Target, a ribbon-helix-helix antitoxin domain protein from Aneurinibacillus: MSEKRMRKSPATAIQREVNKRKKSEWIESAWPVFKAERFEMAGALFDCEANAELTKQEVKQKLDAYLHPKEDKNVNSTN
Starting binder, a nanobody: QVQLVESGGGLVQPGGRLRLSCAASGFTDDGYSMQWYRQSPGTERELVAAILMGGDFIDYGDSVKGRFTISRDNAKTTVYLEMNSLKPEDTATYYCSARRRSARYWGRGTQVTVSS

Predicted complex (target, then binder):
Amino acid sequence: MSEKRMRKSPATAIQREVNKRKKSEWIESAWPVFKAERFEMAGALFDCEANAELTKQEVKQKLDAYLHPKEDKNVNSTN
Amino acid sequence: QVQLVESGGGLVQPGGRLRLSCAASGFTDDGYSMQWYRQSPGTERELVAAILMGGDFIDYGDSVKGRFTISRDNAKTTVYLEMNSLKPEDTATYYCSARRRSARYWGRGTQVTVSS
């Protein structure tokens, strides 16, 4: 288990989104999780390294930005 | 303007092979993907294969895995579909498609007929 480095005990927000998965796993889950085609997810994660690990939230953000690039997100506080 | 031009369709006997090509023009970089779809009369359009032009992703529909191979040229402007072990069920109009973000483009299609 890779992990989170230190205090491994994920107590807060517990687990809802601390799980990271490989890029390939998110591509495989594109339809059940996001209702997206696998090639759409692969495109959205194009700039990630092959062995990158991402949370669901990071993937959702990349997918939304990929599919709707002209939408103004406005809020700059990190995305 | 983006244009997609398919070629290579035709009539072939069962067990035969064909190679389809799709030339893409109008893209300014390789930040898009290309797909082959097919459709028989009375059915929905079905994804056959997909490839990222600027990455290492390839995928196939279940009914063609092991028989069809998608590839692209070194210039990343043309994709190919090598179809082997063709069956009458593969008879369809094959459409090239390109996807750049939310935009999708379609070719006019090329007919593949596998006659038993």
């Amino acid at each position: 288990m890779s992990e989170k480095r230190m205090r491994k005990s994920p107590a807060t927000a517990i687990q809802r989104e601390v799980n990271k998965r490989k890029k390939s796993e998110w591509i495989e889950s594109a339809w059940p999780v996001f209702k997206a085609e696998r090639f759409e997810m692969a495109g959205a994660l194009f700039d990630c390294e092959a062995n990158a690990e991402l949370t669901k939230q990071e993937v959702k953000q990349k997918l939304d930005a990929y599919l709707h690039p002209k939408e103004d997100k406005n809020v700059n506080s990190t995305n | 303007q983006v244009q997609l031009v398919e070629s290579g369709g035709g009539l072939v006997q069962p067990g035969g092979r064909l190679r389809l090509s799709c030339a893409a023009s109008g893209f300014t970089d390789d930040g898009y993907s290309m797909q082959w779809y097919r459709q028989s009369p009375g059915t929905e359009r079905e994804l056959v294969a997909a490839i990222l032009m600027g990455g290492d992703f390839i995928d196939y529909g279940d009914s063609v895995k092991g028989r069809f191979t998608i590839s692209r040229d070194n210039a990343k402007t043309t994709v190919y579909l090598e179809m082997n072990s063709l069956k009458p069920e593969d008879t369809a109009t094959y459409y090239c498609s390109a996807r750049r973000r939310s935009a999708r483009y379609w070719g006019r299609g090329t007919q593949v007929t596998v006659s038993s």

Where does this nanobody sit? It covers a patch that runs from the target's helices, with Ile27, Arg38, Phe39, Glu40, Ala42, Gly43, Tyr66 and Leu67, into neighboring loops, with Glu37, Phe46, His68 and Pro69. Residues are counted straight along each chain, so the binder's numbers are not a standard antibody scheme.

Phe39 is the busiest point. The binder's Gln35, Leu47, Ala50, Phe57 and Arg99 all lie against it. Phe57 also reaches Ile27, Arg38 and Ala42, while Leu52 covers Ala42 and Gly43. Two charge pairs frame the patch: binder Asp59 with target Arg38, and binder Arg99 with target Glu40. In the third loop, Arg101 rests on Pro69 and Ser102 on Leu67.

Each pose and each verdict below is a structure prediction model's opinion of the interface; nothing here was measured in a lab. Each trial alters the best design so far, which we call the parent. Try to answer before reading on.

Q: Trial 1 makes one substitution in the second loop, aspartate 59 to arginine. The old Asp59 forms a salt bridge with the target's Arg38. Does the variant retain less predicted affinity for the target than the parent?

A: Yes, it is predicted to retain less, and the parent stays. The model gives no pose for Arg59 that we can trust. A likely reason is charge: arginine would set a second positive group near Arg38, where a negative one had been.

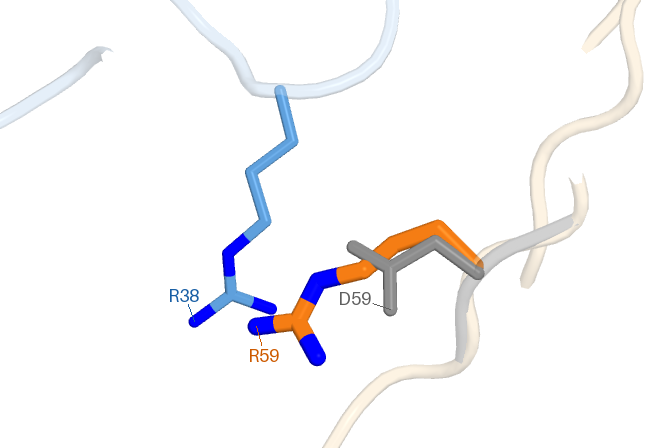
Aspartate 59 to arginine near the target's Arg38, with the variant laid onto the earlier design's pose; old side chain gray, new one orange, target residues blue. Dashes in these pictures mark polar contacts in a single prediction; the text goes by what most predictions agree on, which may be fewer bonds.

Q: Trial 2 pairs glycine 54 to valine, in the second loop, with arginine 101 to glycine, in the third. Gly54 only grazes the target's Phe46, while Arg101 lies against Pro69. Sort the pair into one of three bins: stronger predicted binder, weaker, or no change.

A: Stronger binder, by prediction, and the double variant becomes the parent. Val54 now sits against Phe46, while Gly101 keeps only light contact with Tyr66, Leu67 and Pro69. Valine's greasy side chain plausibly suits Phe46, but the two substitutions arrive together, so neither can claim the gain.

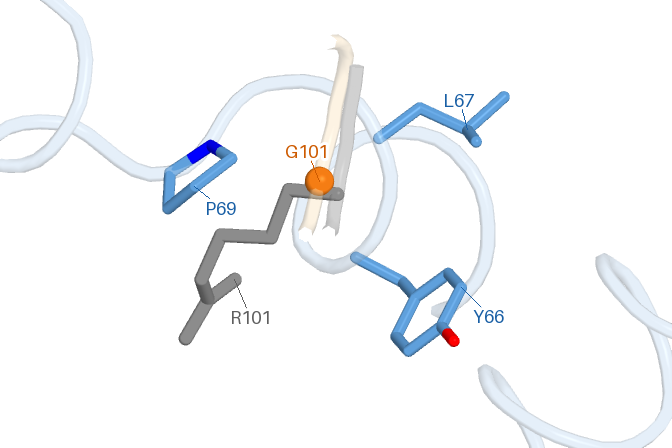
Arginine 101 to glycine near the target's Tyr66, Leu67 and Pro69, with the old binder laid onto the new pose.

Q: Trial 3 joins phenylalanine 57 to tyrosine with aspartate 59 to leucine, both in the second loop. Phe57 lies against the target's Ile27, Arg38, Phe39 and Ala42; Asp59 holds Arg38 by charge and by contact. Is predicted binding better after this pair, or not?

A: Not. It's predicted to be worse, and the parent stands. Neither new side chain has a dependable pose. Leucine carries no charge to offer Arg38, which may be part of the cost, though the trial cannot separate it from the change at 57.

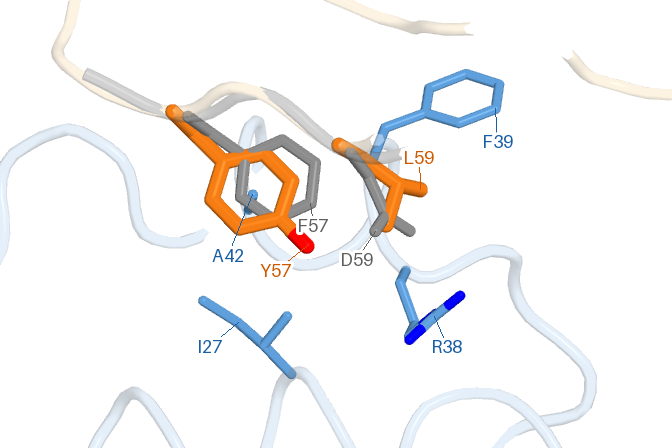
Phenylalanine 57 to tyrosine and aspartate 59 to leucine, near the target's Ile27, Arg38, Phe39 and Ala42.

Q: Trial 4 trims one side chain in the third loop, serine 102 to alanine. Ser102 is joined to the target's Leu67 by a hydrogen bond between the two backbones. Is it true that this substitution would leave predicted binding essentially unaffected?

A: Yes, essentially unaffected, so the parent is kept. Ala102 makes the same backbone-to-backbone hydrogen bond with Leu67. That fits simple chemistry: the bond does not use the side chain, and alanine is about as small as serine.

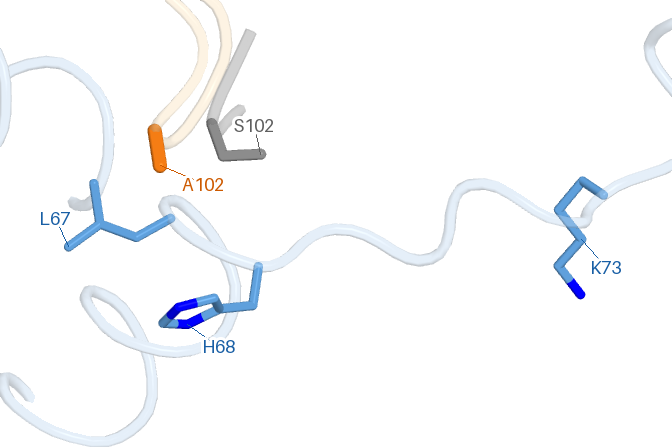
Serine 102 to alanine near the target's Leu67, His68 and Lys73.

Q: Trial 5 combines leucine 52 to valine, in the second loop, with serine 102 to asparagine, in the third. Leu52 covers the target's Ala42 and Gly43, and Ser102 has its backbone bond to Leu67. Does the double variant retain less predicted affinity than the parent?

A: Yes, it is expected to retain less, and the parent remains. The model settles on no reliable placement for either residue. Valine is smaller than leucine and asparagine larger than serine, so a poorer fit at one site or both is a fair guess, but the pair does not say which.

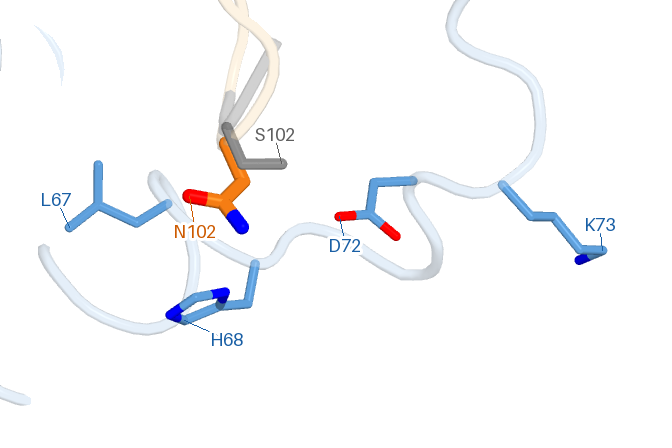
Serine 102 to asparagine near the target's Leu67, His68, Asp72 and Lys73.

Q: Trial 6 changes two second-loop positions, alanine 50 to isoleucine and valine 54 to aspartate. Ala50 sits on the target's Phe39, and Val54 on Phe46. Which bin does the model choose: stronger binder, weaker binder, or no change?

A: Weaker binder, by a wide predicted margin, so the parent holds. Neither contact can be confirmed in a trustworthy pose. Isoleucine adds bulk beside Phe39 and aspartate puts a charge where a greasy side chain met Phe46; either could hurt, and the trial does not tell them apart.

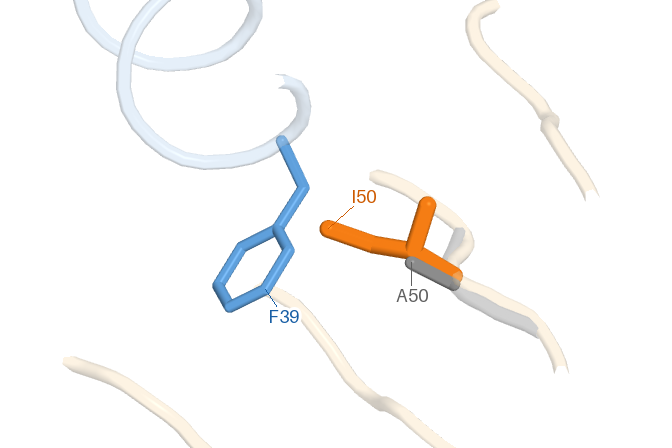
Alanine 50 to isoleucine near the target's Phe39, with the variant laid onto the earlier design's pose.

Q: Trial 7 takes phenylalanine 57 to glutamate and serine 102 to phenylalanine. The old Phe57 spans the target's Ile27, Arg38, Phe39 and Ala42; the old Ser102 bonds to Leu67 through its backbone. Is predicted binding better now, or not?

A: Not. It's predicted to be far worse, and the parent is unchanged. The new residues have no pose worth reading closely. Glutamate swaps a greasy ring for a charge among mostly nonpolar neighbors, a plausible source of trouble, although the large new side chain at 102 may share the blame.

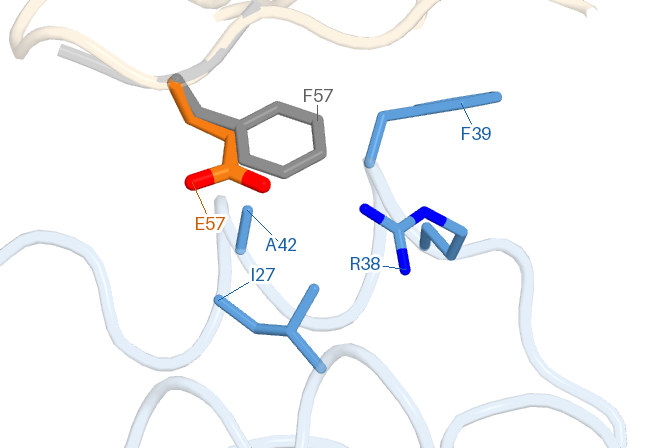
Phenylalanine 57 to glutamate near the target's Ile27, Arg38, Phe39 and Ala42, with the variant laid onto the earlier design's pose.

Q: Trial 8 turns to the first loop with a single substitution, glycine 31 to arginine. Gly31 has no lasting contact with the target. Is it true that the change would leave predicted binding unaffected?

A: No, binding is predicted to rise, and this variant becomes the parent. Yet Arg31 shows no lasting contact with the target either, so the listed contacts do not explain the gain.

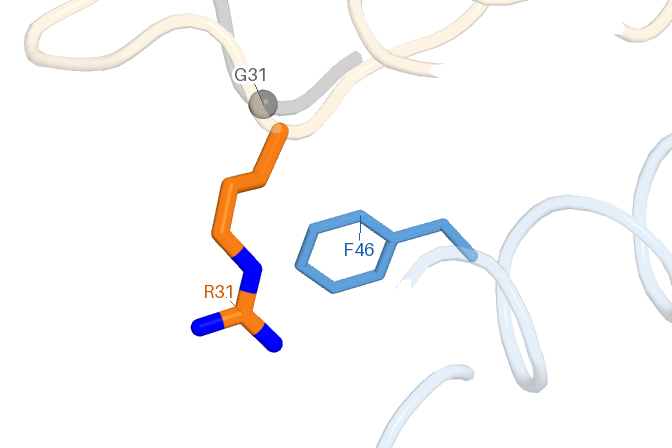
Glycine 31 to arginine, with the target's Phe46 drawn.

Q: Trial 9 makes arginine 99 to tyrosine in the third loop. In the parent, Arg99 forms a salt bridge with the target's Glu40. Does the variant retain less predicted affinity than the parent?

A: Yes, far less by prediction, and the parent stays. The contacts alone would not lead you there: Tyr99 lies against Phe39, Glu40 and Leu67 and has a hydrogen bond to Glu40. The salt bridge is gone, but whether that accounts for the drop is unclear.

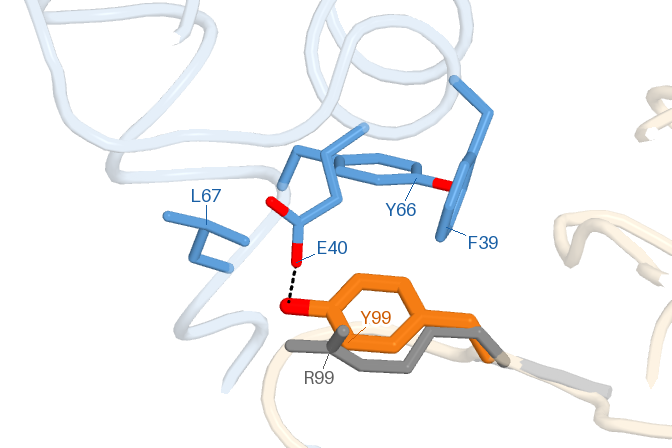
Arginine 99 to tyrosine near the target's Phe39, Glu40, Tyr66 and Leu67.

Q: Trial 10 returns to the second loop with phenylalanine 57 to leucine and aspartate 59 to glycine. Phe57 touches the target's Ile27, Arg38, Phe39 and Ala42, and Asp59 both contacts Arg38 and pairs with its charge. Stronger predicted binder, weaker, or no change?

A: Weaker binder, and the predicted loss is large; the parent survives. No believable pose emerges for either replacement. The pair removes an aromatic ring and a negative charge together, and both losses may count, in shares we cannot assign.

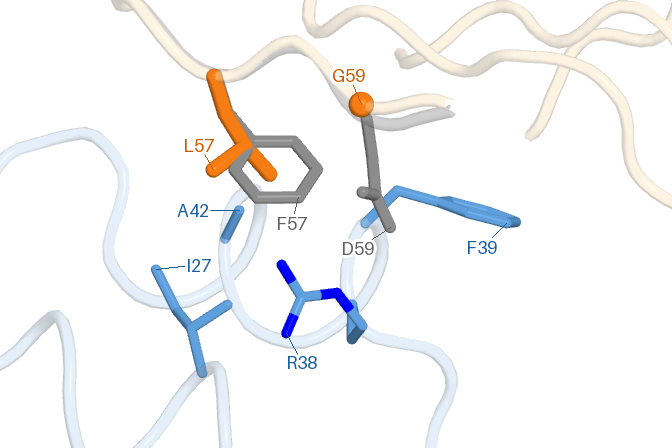
Phenylalanine 57 to leucine and aspartate 59 to glycine near the target's Ile27, Arg38, Phe39 and Ala42, with the variant laid onto the earlier design's pose.

Q: Trial 11 joins arginine 31 to alanine with arginine 104 to tyrosine, in the first and third loops. Arg31 has no lasting target contact, and Arg104 only brushes Phe39. Is predicted binding better after the two substitutions, or not?

A: Not. It's predicted to be worse, so the parent is retained. Ala31 touches nothing steadily, while Tyr104 gains a firm contact with Phe39. The contacts do not explain the drop, and the pairing hides which change drives it.

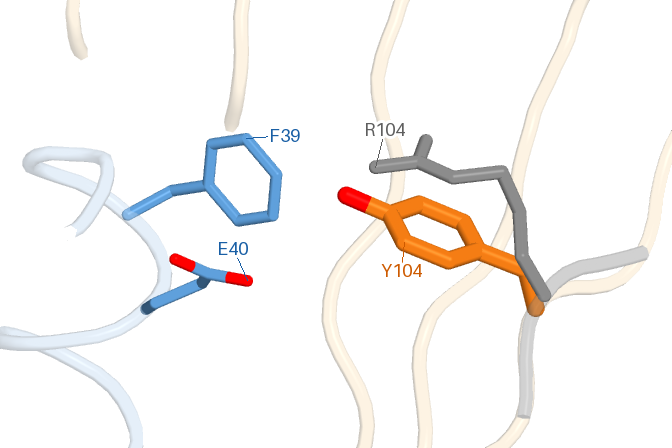
Arginine 104 to tyrosine near the target's Phe39 and Glu40.

Q: Trial 12 tests alanine 50 to tyrosine by itself. Ala50 sits directly on the target's Phe39. Is it true that predicted binding would be unaffected?

A: No, binding is predicted to drop a long way, and the parent stands. The model has no secure pose for Tyr50. Size is the likely reason: tyrosine is much larger than alanine, and this spot already lies against Phe39.

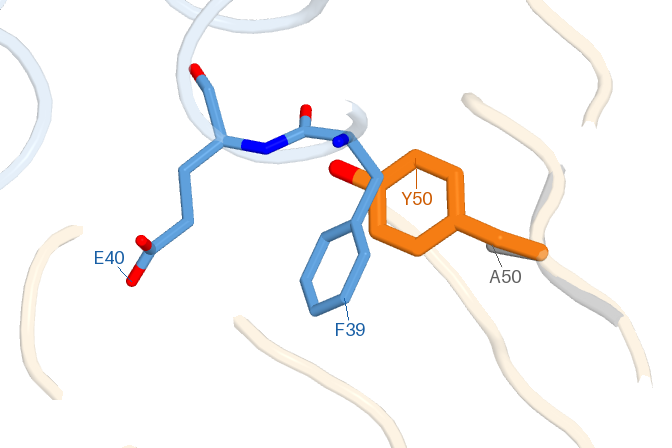
Alanine 50 to tyrosine near the target's Phe39 and Glu40, with the variant laid onto the earlier design's pose.

Q: Trial 13 changes two third-loop arginines together, arginine 99 to tyrosine and arginine 104 to tyrosine. Arg99 has its salt bridge with the target's Glu40, and Arg104 brushes Phe39. Does this double variant retain less predicted affinity than the parent?

A: No, it is predicted to hold far more, and it becomes the parent. Tyr99 meets Phe39, Glu40 and Leu67 and hydrogen-bonds to Glu40; Tyr104 rests on Phe39. Asp59 gives up some contact with Arg38. Since tyrosine 99 alone is predicted to do badly with the same contacts of its own, the gain seems to depend on the combination, perhaps through two aromatic rings sharing Phe39.

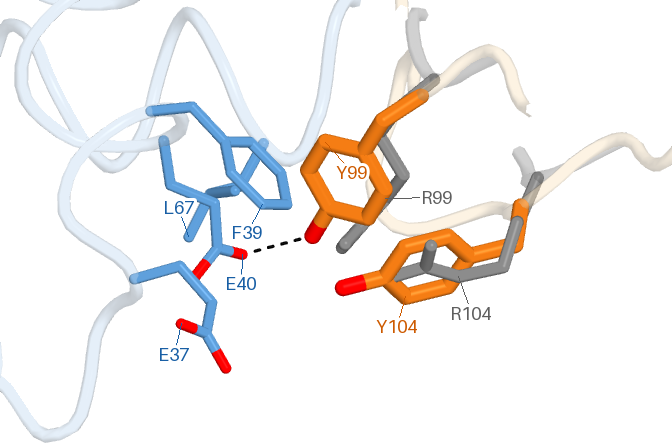
Arginine 99 to tyrosine and arginine 104 to tyrosine near the target's Glu37, Phe39, Glu40 and Leu67.

Q: Trial 14 makes one substitution, tyrosine 104 to glutamine. Tyr104 lies against the target's Phe39. Into which bin does it go: stronger predicted binder, weaker, or no change?

A: Weaker binder, with a large predicted loss, so the parent remains. Gln104 finds no lasting contact. Tyr99 also loses its contacts with Glu40 and Leu67, including the hydrogen bond to Glu40, while Arg100 gains one with Pro69. Glutamine is polar and has no ring, which probably suits Phe39 less well.

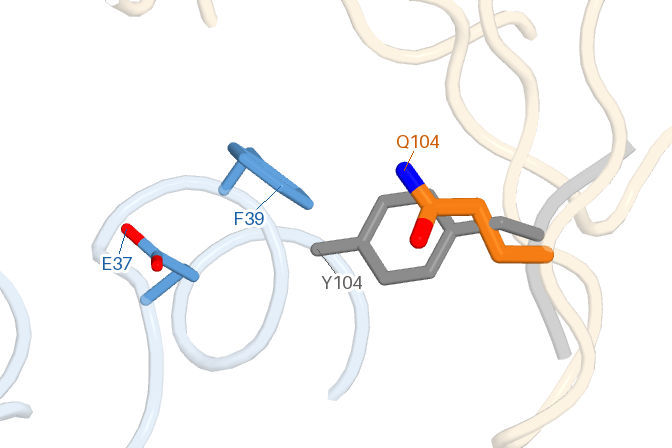
Tyrosine 104 to glutamine near the target's Glu37 and Phe39.

Q: Trial 15 puts two prolines into the third loop, tyrosine 99 to proline and serine 102 to proline. Tyr99 touches the target's Phe39, Glu40 and Leu67 and hydrogen-bonds to Glu40. Ser102 bonds to the backbone of Leu67 through both its own backbone and its side chain. Is predicted binding better, or not?

A: Not. It's predicted to be far worse, and the parent holds. Pro99 merely skims Tyr66, and Pro102 has only faint contact with Leu67 and His68. Proline has neither an aromatic ring nor a hydroxyl, which fits the lost contacts, but the two effects remain tangled.

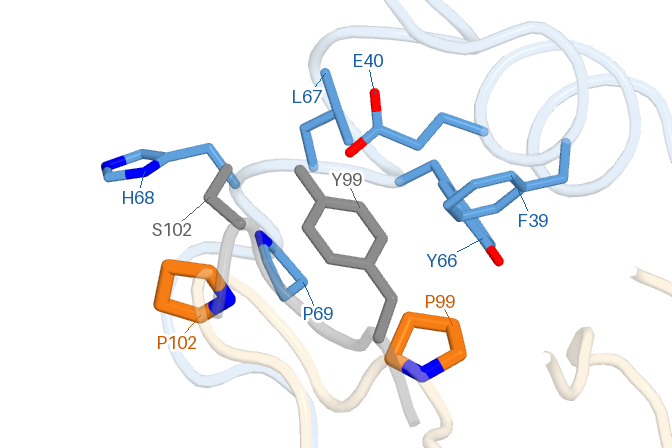
Tyrosine 99 to proline and serine 102 to proline near the target's Phe39, Glu40, Tyr66, Leu67, His68 and Pro69.

Q: Trial 16 links phenylalanine 57 to leucine with arginine 100 to serine. Phe57 spans the target's Ile27, Arg38, Phe39 and Ala42, and Arg100 just grazes Pro69. Is it true that predicted binding would be left as it was?

A: No, binding is predicted to drop sharply, and the parent is kept. Neither new residue has a pose to rely on. Leucine is greasy but lacks the aromatic ring, a plausible weakness at 57, though the change at 100 comes with it.

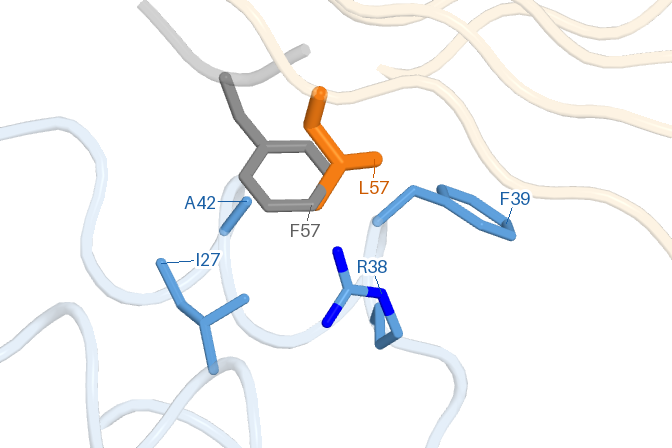
Phenylalanine 57 to leucine near the target's Ile27, Arg38, Phe39 and Ala42.

So the parent from trial 13 is the overall best. It carries arginine 31, valine 54, tyrosine 99, glycine 101 and tyrosine 104, and is predicted to bind far more strongly than the starting design. In its confident predicted pose, Arg31 does lie against the target's Phe46.

Final binder: QVQLVESGGGLVQPGGRLRLSCAASGFTDDRYSMQWYRQSPGTERELVAAILMVGDFIDYGDSVKGRFTISRDNAKTTVYLEMNSLKPEDTATYYCSAYRGSAYYWGRGTQVTVSS

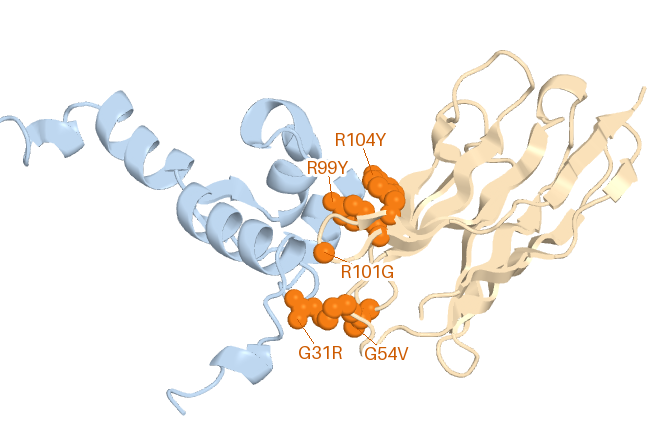
The whole final complex, target pale blue and binder pale orange, with the side chains that differ from the start shown as orange spheres.

What, then, does this target want from a binder? The predictions favor a snug, largely aromatic setting around Phe39. Position 50 should stay small: tyrosine alone is costly there, and isoleucine fares badly in a pair. Position 57 favors phenylalanine; tyrosine, leucine and glutamate all appear in weaker variants, though always with a second change. Positions 99 and 104 favor tyrosine together, and losing the ring at 104 alone is costly.

Arg38 calls for a negative partner, and aspartate 59 fills that role. Arginine alone weakens the prediction, and leucine and glycine do no better in pairs. Near Leu67, position 102 suits a small residue that keeps the backbone bond. Alanine matches serine in the one single test, made before the two tyrosines arrive, while asparagine, phenylalanine and proline appear only in weaker pairs.

Around Phe46, valine 54 and arginine 31 belong to the best design. Arginine 31 is favored on its own; valine 54 comes in with glycine 101, so its share is open. Leucine 52 covers Ala42 and Gly43, and its one replacement, valine, is tested only in a weaker pair. Avoid bulk at 50, positive charge at 59, and the loss of aromatic rings facing Phe39.